Fitting a nanobody to an OmpA family protein

A protein surface that mixes greasy side chains, charged groups and exposed backbone asks several things of a binder at once: cover the nonpolar parts, accommodate the charges, and replace the hydrogen bonds that water supplied. Here that surface belongs to an OmpA family protein from Bacteroidota, and the binder is a nanobody. Nothing is tested at the bench, so every structure and binding effect is a computed prediction.

The target sequence is: MLKLLQDNPEVKLEISSHTDSRGSDSYNLQLSQRRADAIVAWLASKGIPADRLVAKGYGETKPVNDCSDGRPCSEEQYQLNRRTEFKVLEKR

The starting nanobody is: QVQLVESGGGSVQAGGSLRLSCAASGSILGIVGAGWFRQAPGKEREGVAALNLLDGATYYANSVKGRFTVSLDNAKNTVYLQMNSLKPEDTALYYCAARNTLNPLVLRPVAYKYWGQGTQVTVSA

Folding the sequences together gives this model.
Amino acid sequence: MLKLLQDNPEVKLEISSHTDSRGSDSYNLQLSQRRADAIVAWLASKGIPADRLVAKGYGETKPVNDCSDGRPCSEEQYQLNRRTEFKVLEKR
Amino acid sequence: QVQLVESGGGSVQAGGSLRLSCAASGSILGIVGAGWFRQAPGKEREGVAALNLLDGATYYANSVKGRFTVSLDNAKNTVYLQMNSLKPEDTALYYCAARNTLNPLVLRPVAYKYWGQGTQVTVSA
């Protein structure tokens, strides 16, 4: 990934971090934002300009399945929600 | 939007080696994970090896640890699977897979979005 970002300087990247639904909404929002920020900080330390990177923490608000608060799910279903997504934003 | 093409399959005798290649094309800039999976007749598709393309971490199924190695050639956008000390039990259709998402399910097919068509590996006794 790092070399591809270096070789394609017009590309911007959105880094979206998510939690599963276990824990408080505010804790999960803060945790996910810290995780996304840490990835952006790591990429910036490798020379990727910060204006190419967008970090968004979503906490538990965007599950990929029906595992919301109060609904028991399997550990695998929770693990699908504990994720970071990497989206290429429309190039300029 | 992402195309994955496997190659390098074939027939070998037990104890032999093969190297599989997975060439990626299309919208690959957001791809952060690559994996190798296999499916033998009458069995479920299973994870073999995976690579985190952000930090370089590698993961292996217990049945292949010490025998198989996953690697990346950045210049060619190609992921390899070096398979050594092959056993008849390794006979399967081998798939390359990719994802733009990192989650803990590194060797689970459900975690991967893009798939190749597969390349056959046959290991004779």

Numbering runs sequentially along each chain, without an antibody scheme. The nanobody's CDR1 and CDR2 loops meet the target around M1, L4, V11, W42 and F86. Its CDR3 follows the target strand from R83 to F86 and reaches the helix bearing E76, Q79 and L80. Each candidate makes swaps in the parent sequence, meaning the best nanobody so far, and is compared with it.

G30→F, in CDR1, gives a predicted loss in affinity. The glycine only grazes target M1, F86 and V88, and with phenylalanine the nanobody has no reliable placement. The ring may be too large for the space.

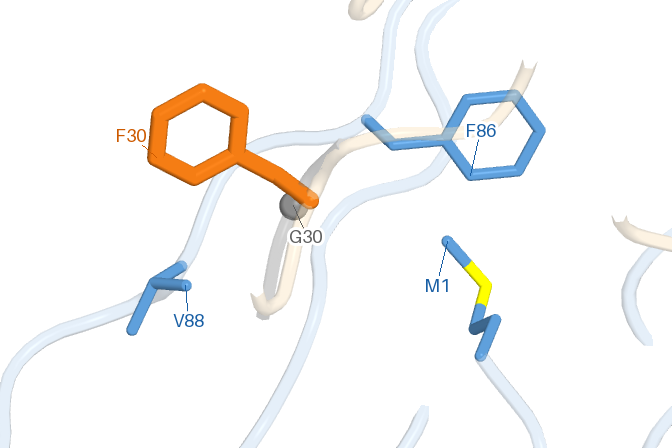
G30→F beside target M1, F86 and V88, with the old side chain gray, the new one orange and target residues blue. Each close-up shows one of several predicted models, with close polar atoms joined by dashes; only those that persist from model to model count as bonds in the text.

With G30→V, the complex is predicted to be tighter. Where glycine made glancing contact, valine rests against target F86 and K87, probably filling a small gap with nonpolar surface. This becomes the parent sequence.

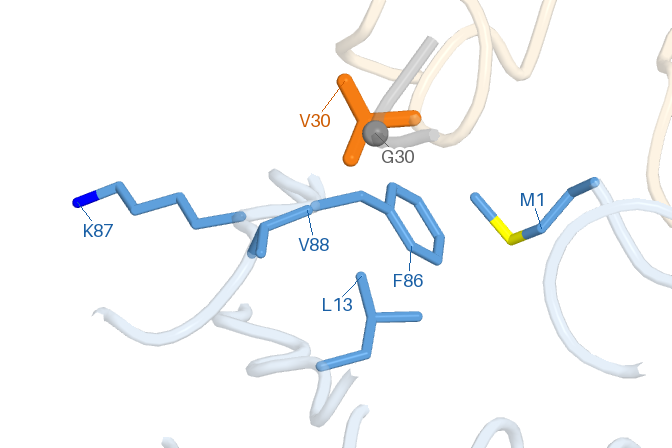
G30→V among target M1, F86, K87 and V88.

Together, V30→M, L54→I, T101→H and V110→N strongly disfavor binding in the model. In the parent, V30 meets target F86 and K87, L54 in CDR2 meets M1 and F86, and in CDR3, T101 lies against R83 and E85 while V110 skims E76 and L80. The candidate has no dependable arrangement, and the blame cannot be divided. The V30 parent stays.

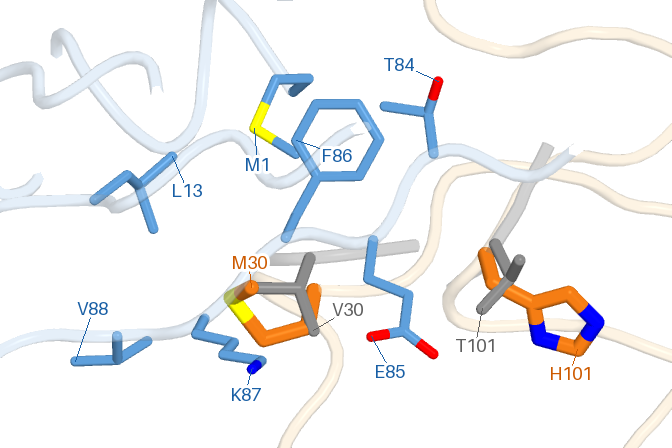
V30→M and T101→H with target E85, F86 and K87.

The predicted effect of I28→L with L102→P is very unfavorable, and no clear binding geometry emerges. I28 in CDR1 had touched target L4, while L102 in CDR3 leaned on F86 and hydrogen-bonded, backbone to backbone, with T84. Proline lacks an amide hydrogen and restricts the backbone, making it the likelier cause, though it is not tested alone.

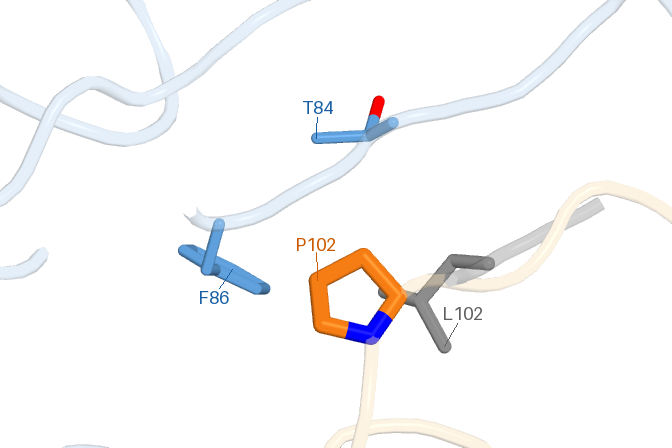
L102→P near target T84 and F86.

Under R108→E, in CDR3, the interaction is expected to weaken. Arginine forms a salt bridge with target E76, whereas glutamate sets one negative charge beside another, which probably explains the loss. The nanobody's L54 also leaves target M1 and F86.

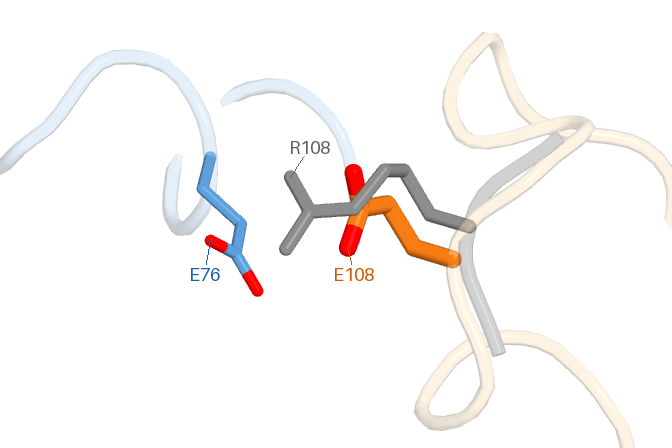
R108→E beside target E76.

Combining L29→T, V30→I, L102→K and N103→T brings a large predicted loss in affinity and leaves the placement uncertain. In the parent, CDR1's L29 covers target L4, L5 and V11, V30 and L102 both touch F86, and CDR3's N103 lies against R83. Making two leucines polar or charged plausibly spoils the nonpolar fit.

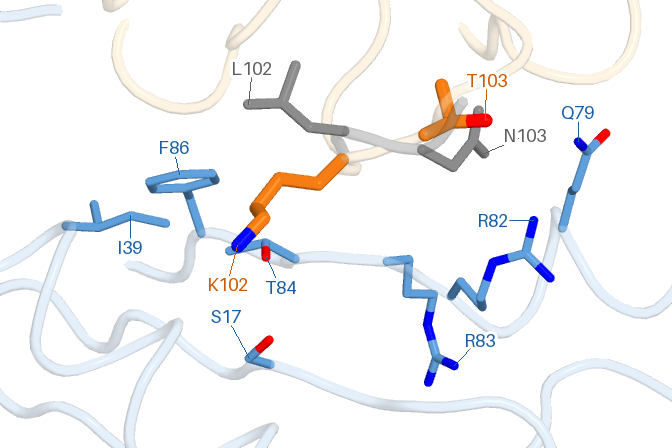
L102→K and N103→T, laid onto the earlier design's pose, with target R83, T84 and F86.

The complex bearing V32→L and L105→S is predicted to be far looser, with no settled structure. V32 in CDR1 had fitted against target M1 and F86, and L105 in CDR3 against E76, Q79 and L80. Leucine may crowd the first site, serine may leave the second uncovered, or both.

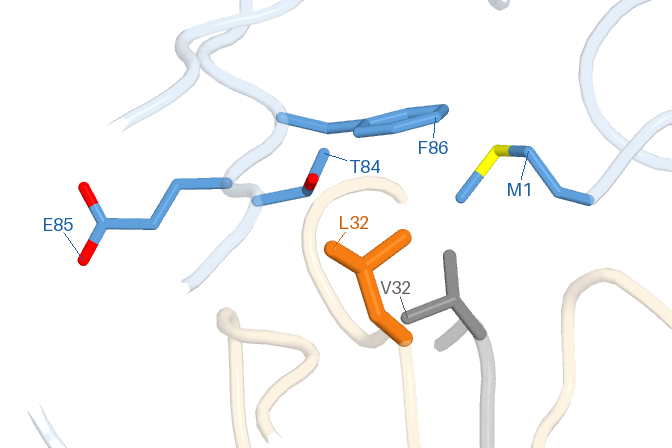
V32→L with target M1 and F86.

Applied to the parent sequence, L29→I with L105→R is computed to disfavor binding. Isoleucine keeps the contacts with target L4, L5 and V11. Arginine gains a salt bridge to E76 and a hydrogen bond to Q79 but gives up L80. Elsewhere, nanobody N100 adds a hydrogen bond to the target's F86 backbone, and T101 loses R83. New polar bonds need not pay off, perhaps because these groups were already well served by water.

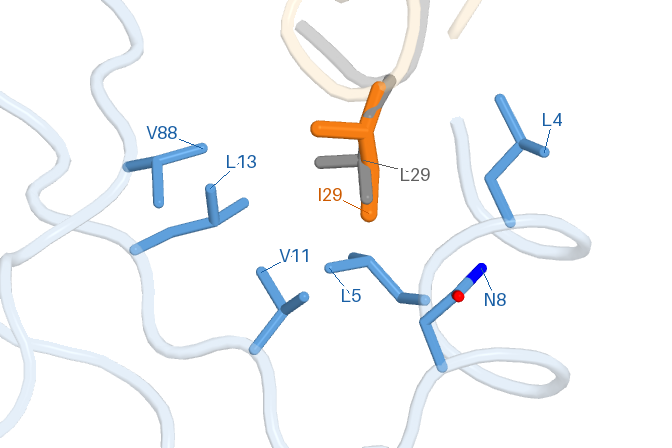
L29→I among target L4, L5 and V11.

For L29→W with L54→V, the predicted effect is unfavorable. Tryptophan keeps target V11 and reaches V88 but leaves L4 and L5. The shorter valine trades M1 and F86 for W42, and nanobody V30 slips off K87. The new contacts apparently do not repay the old.

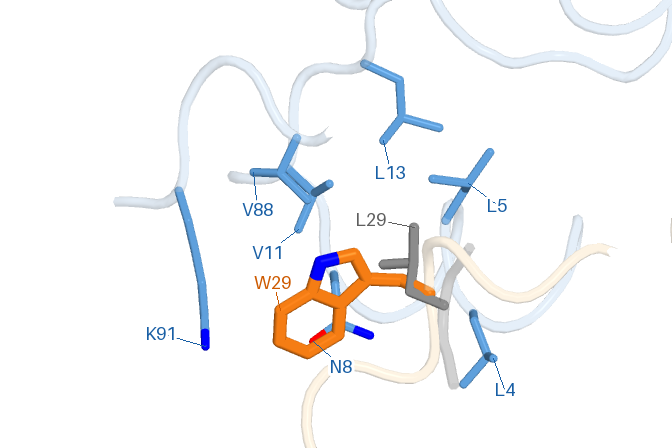
L29→W with target L4, L5, V11 and V88.

Under P104→D, in CDR3, modelled binding is essentially unaffected. Proline touches target Q79, while aspartate finds no lasting partner, so that contact seems to matter little. The V30 parent is kept.

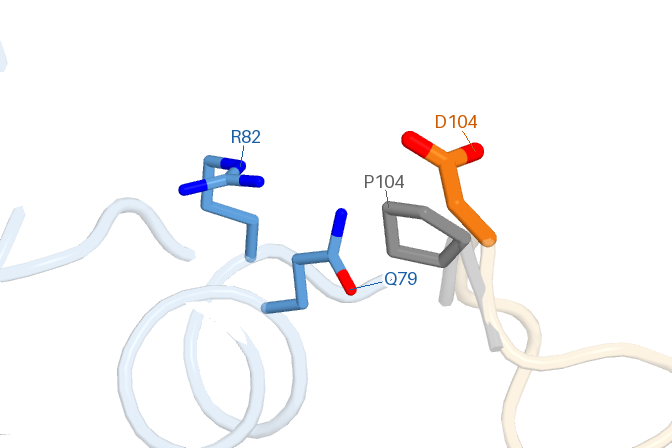
P104→D near target Q79 and R82.

Pairing L29→F with V30→A yields a predicted gain in affinity. Phenylalanine exchanges target L4 and L5 for N8 and V88 while keeping V11, and alanine holds valine's contacts with F86 and K87. Nanobody N100 gains a hydrogen bond to the F86 backbone. The smaller neighbor may give the ring room, but neither swap is isolated. Both pass into the new parent sequence.

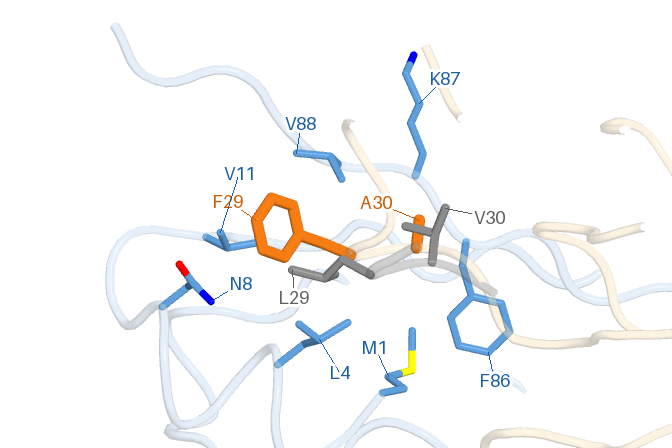
L29→F and V30→A with target N8, V11, F86, K87 and V88.

With F29→Y, N100→Q, N103→L and P104→R, the complex is expected to be tighter. Tyrosine retains target N8, V11 and V88, and glutamine in CDR3 preserves the hydrogen bonding to the F86 backbone. L103 only brushes R83 and its neighbors, R104 only brushes Q79, and nanobody T101 loses E85. These contacts do not explain the gain. All four swaps enter the parent sequence.

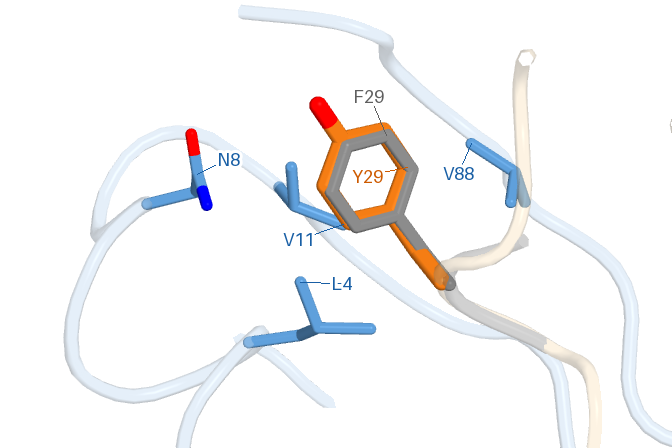
F29→Y with target N8, V11 and V88.

The set Y29→K, T101→S, L102→A and V110→I heavily disfavors predicted binding, and no trustworthy complex forms. In the parent, these positions meet the target's V11 patch, R83, F86 and L80, respectively. A charge replacing the ring and a methyl group replacing leucine could each cost nonpolar contact.

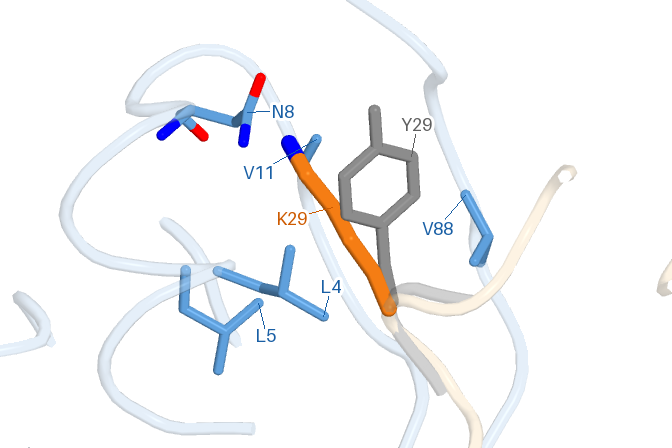
Y29→K, laid onto the earlier design's pose, with target N8, V11 and V88.

The computed effect of Y29→F, V32→T, L53→F and L102→F is severely unfavorable, with the binding geometry unresolved. F29 served in an earlier parent, so suspicion falls more on the others. V32 and L102 had both touched target F86, and L53 in CDR2 had grazed M1. A hydroxyl and extra rings may fit poorly there.

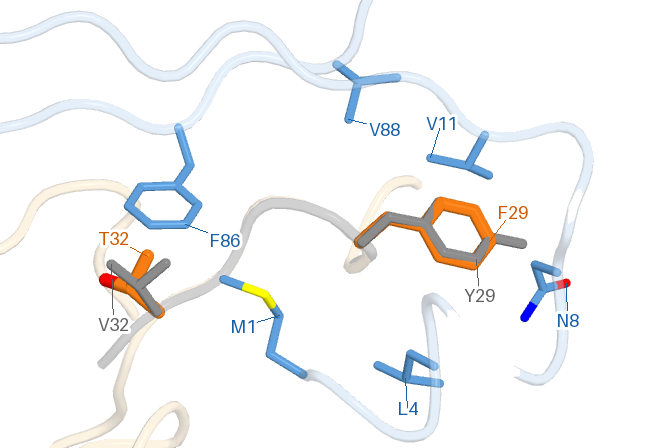
Y29→F and V32→T with target M1, V11, F86 and V88.

Under Y29→F, L102→K, R104→V and R108→K, the interaction is predicted to be much weaker, and the nanobody finds no definite position. The swaps disturb the ring by target V11, the leucine on F86, a faint contact with Q79 and the salt bridge to E76. Since the ring and the charge at 108 are conserved, lysine beside F86 is the leading suspect.

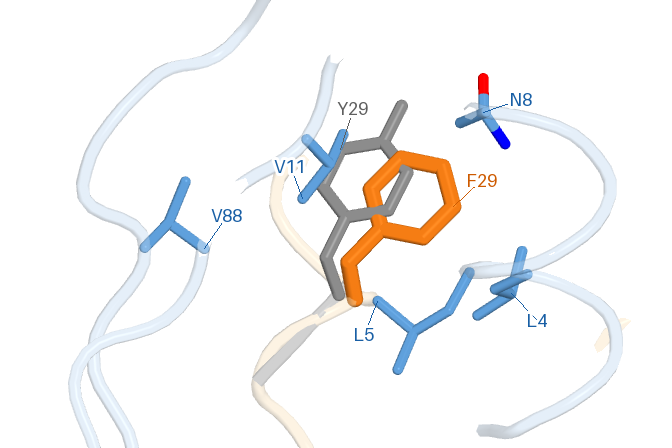
Y29→F, laid onto the earlier design's pose, with target N8, V11 and V88.

A30→M with L105→S produces a large predicted loss in affinity and no convincing placement. Alanine had nestled against target F86 and K87, and leucine against E76, Q79 and L80. Each replacement residue has appeared in another poor candidate, consistent with crowding at 30 or lost coverage at 105.

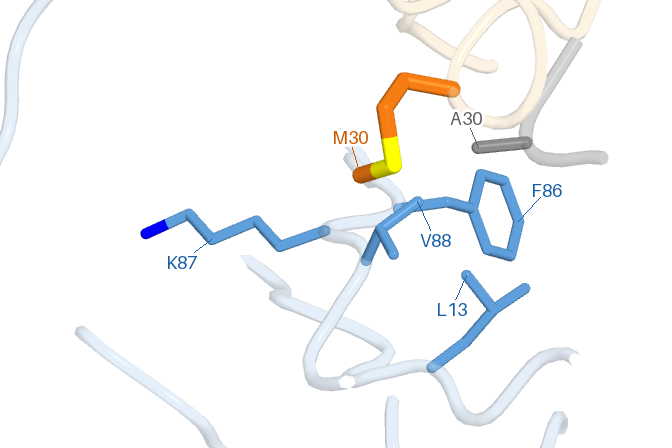
A30→M near target F86, K87 and V88.

The complex carrying Y29→F, Q100→N, T101→S and L103→T is modelled as looser. F29 loses target V88, and N100 keeps the backbone pairing with F86 but drops the additional hydrogen bond. S101 shifts from R83 to E85, T103 settles against R83, and nanobody R104 comes near the target's like-charged R82. Several small costs may add up, and the parent stays.

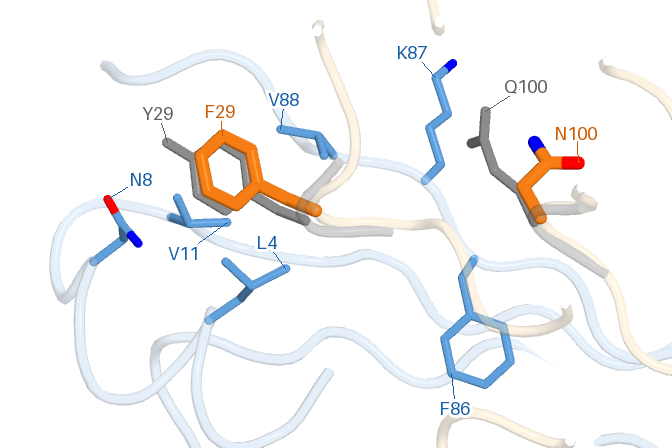
Y29→F and Q100→N with target N8, V11, F86 and V88.

The best design overall carries L29→Y, G30→A, N100→Q, N103→L and P104→R. It has a confidently modelled interface and is predicted to bind far better than the start.

Its sequence is: QVQLVESGGGSVQAGGSLRLSCAASGSIYAIVGAGWFRQAPGKEREGVAALNLLDGATYYANSVKGRFTVSLDNAKNTVYLQMNSLKPEDTALYYCAARQTLLRLVLRPVAYKYWGQGTQVTVSA

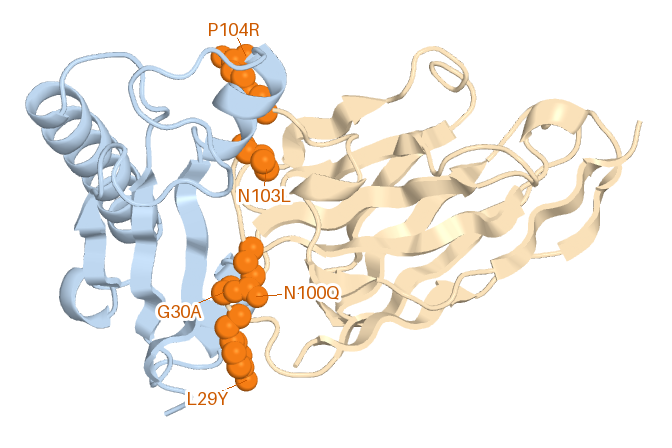
The whole final complex, with the target pale blue, the binder pale orange and side chains that differ from the start as orange spheres.

The predictions favor a binder built around target F86 and its strand. Nanobody position 30 suits a small nonpolar residue, alanine or valine, with V32 and L102 also against F86. The backbones of 100 and 102 pair with target F86 and T84, and T101 lies against R83. Alongside a small residue at 30, tyrosine or phenylalanine at 29 covers target N8, V11 and V88, while I28 meets L4 and L54 meets M1 and W42. At the target's E76 helix, the predictions favor nonpolar L105 and V110 against L80, and a positive R108 facing E76. Position 104 appears tolerant.

They argue against phenylalanine at 30 and a negative charge at 108. Long side chains at 30 and replacements for L102 or L105 also look risky, although that evidence comes only from combined swaps.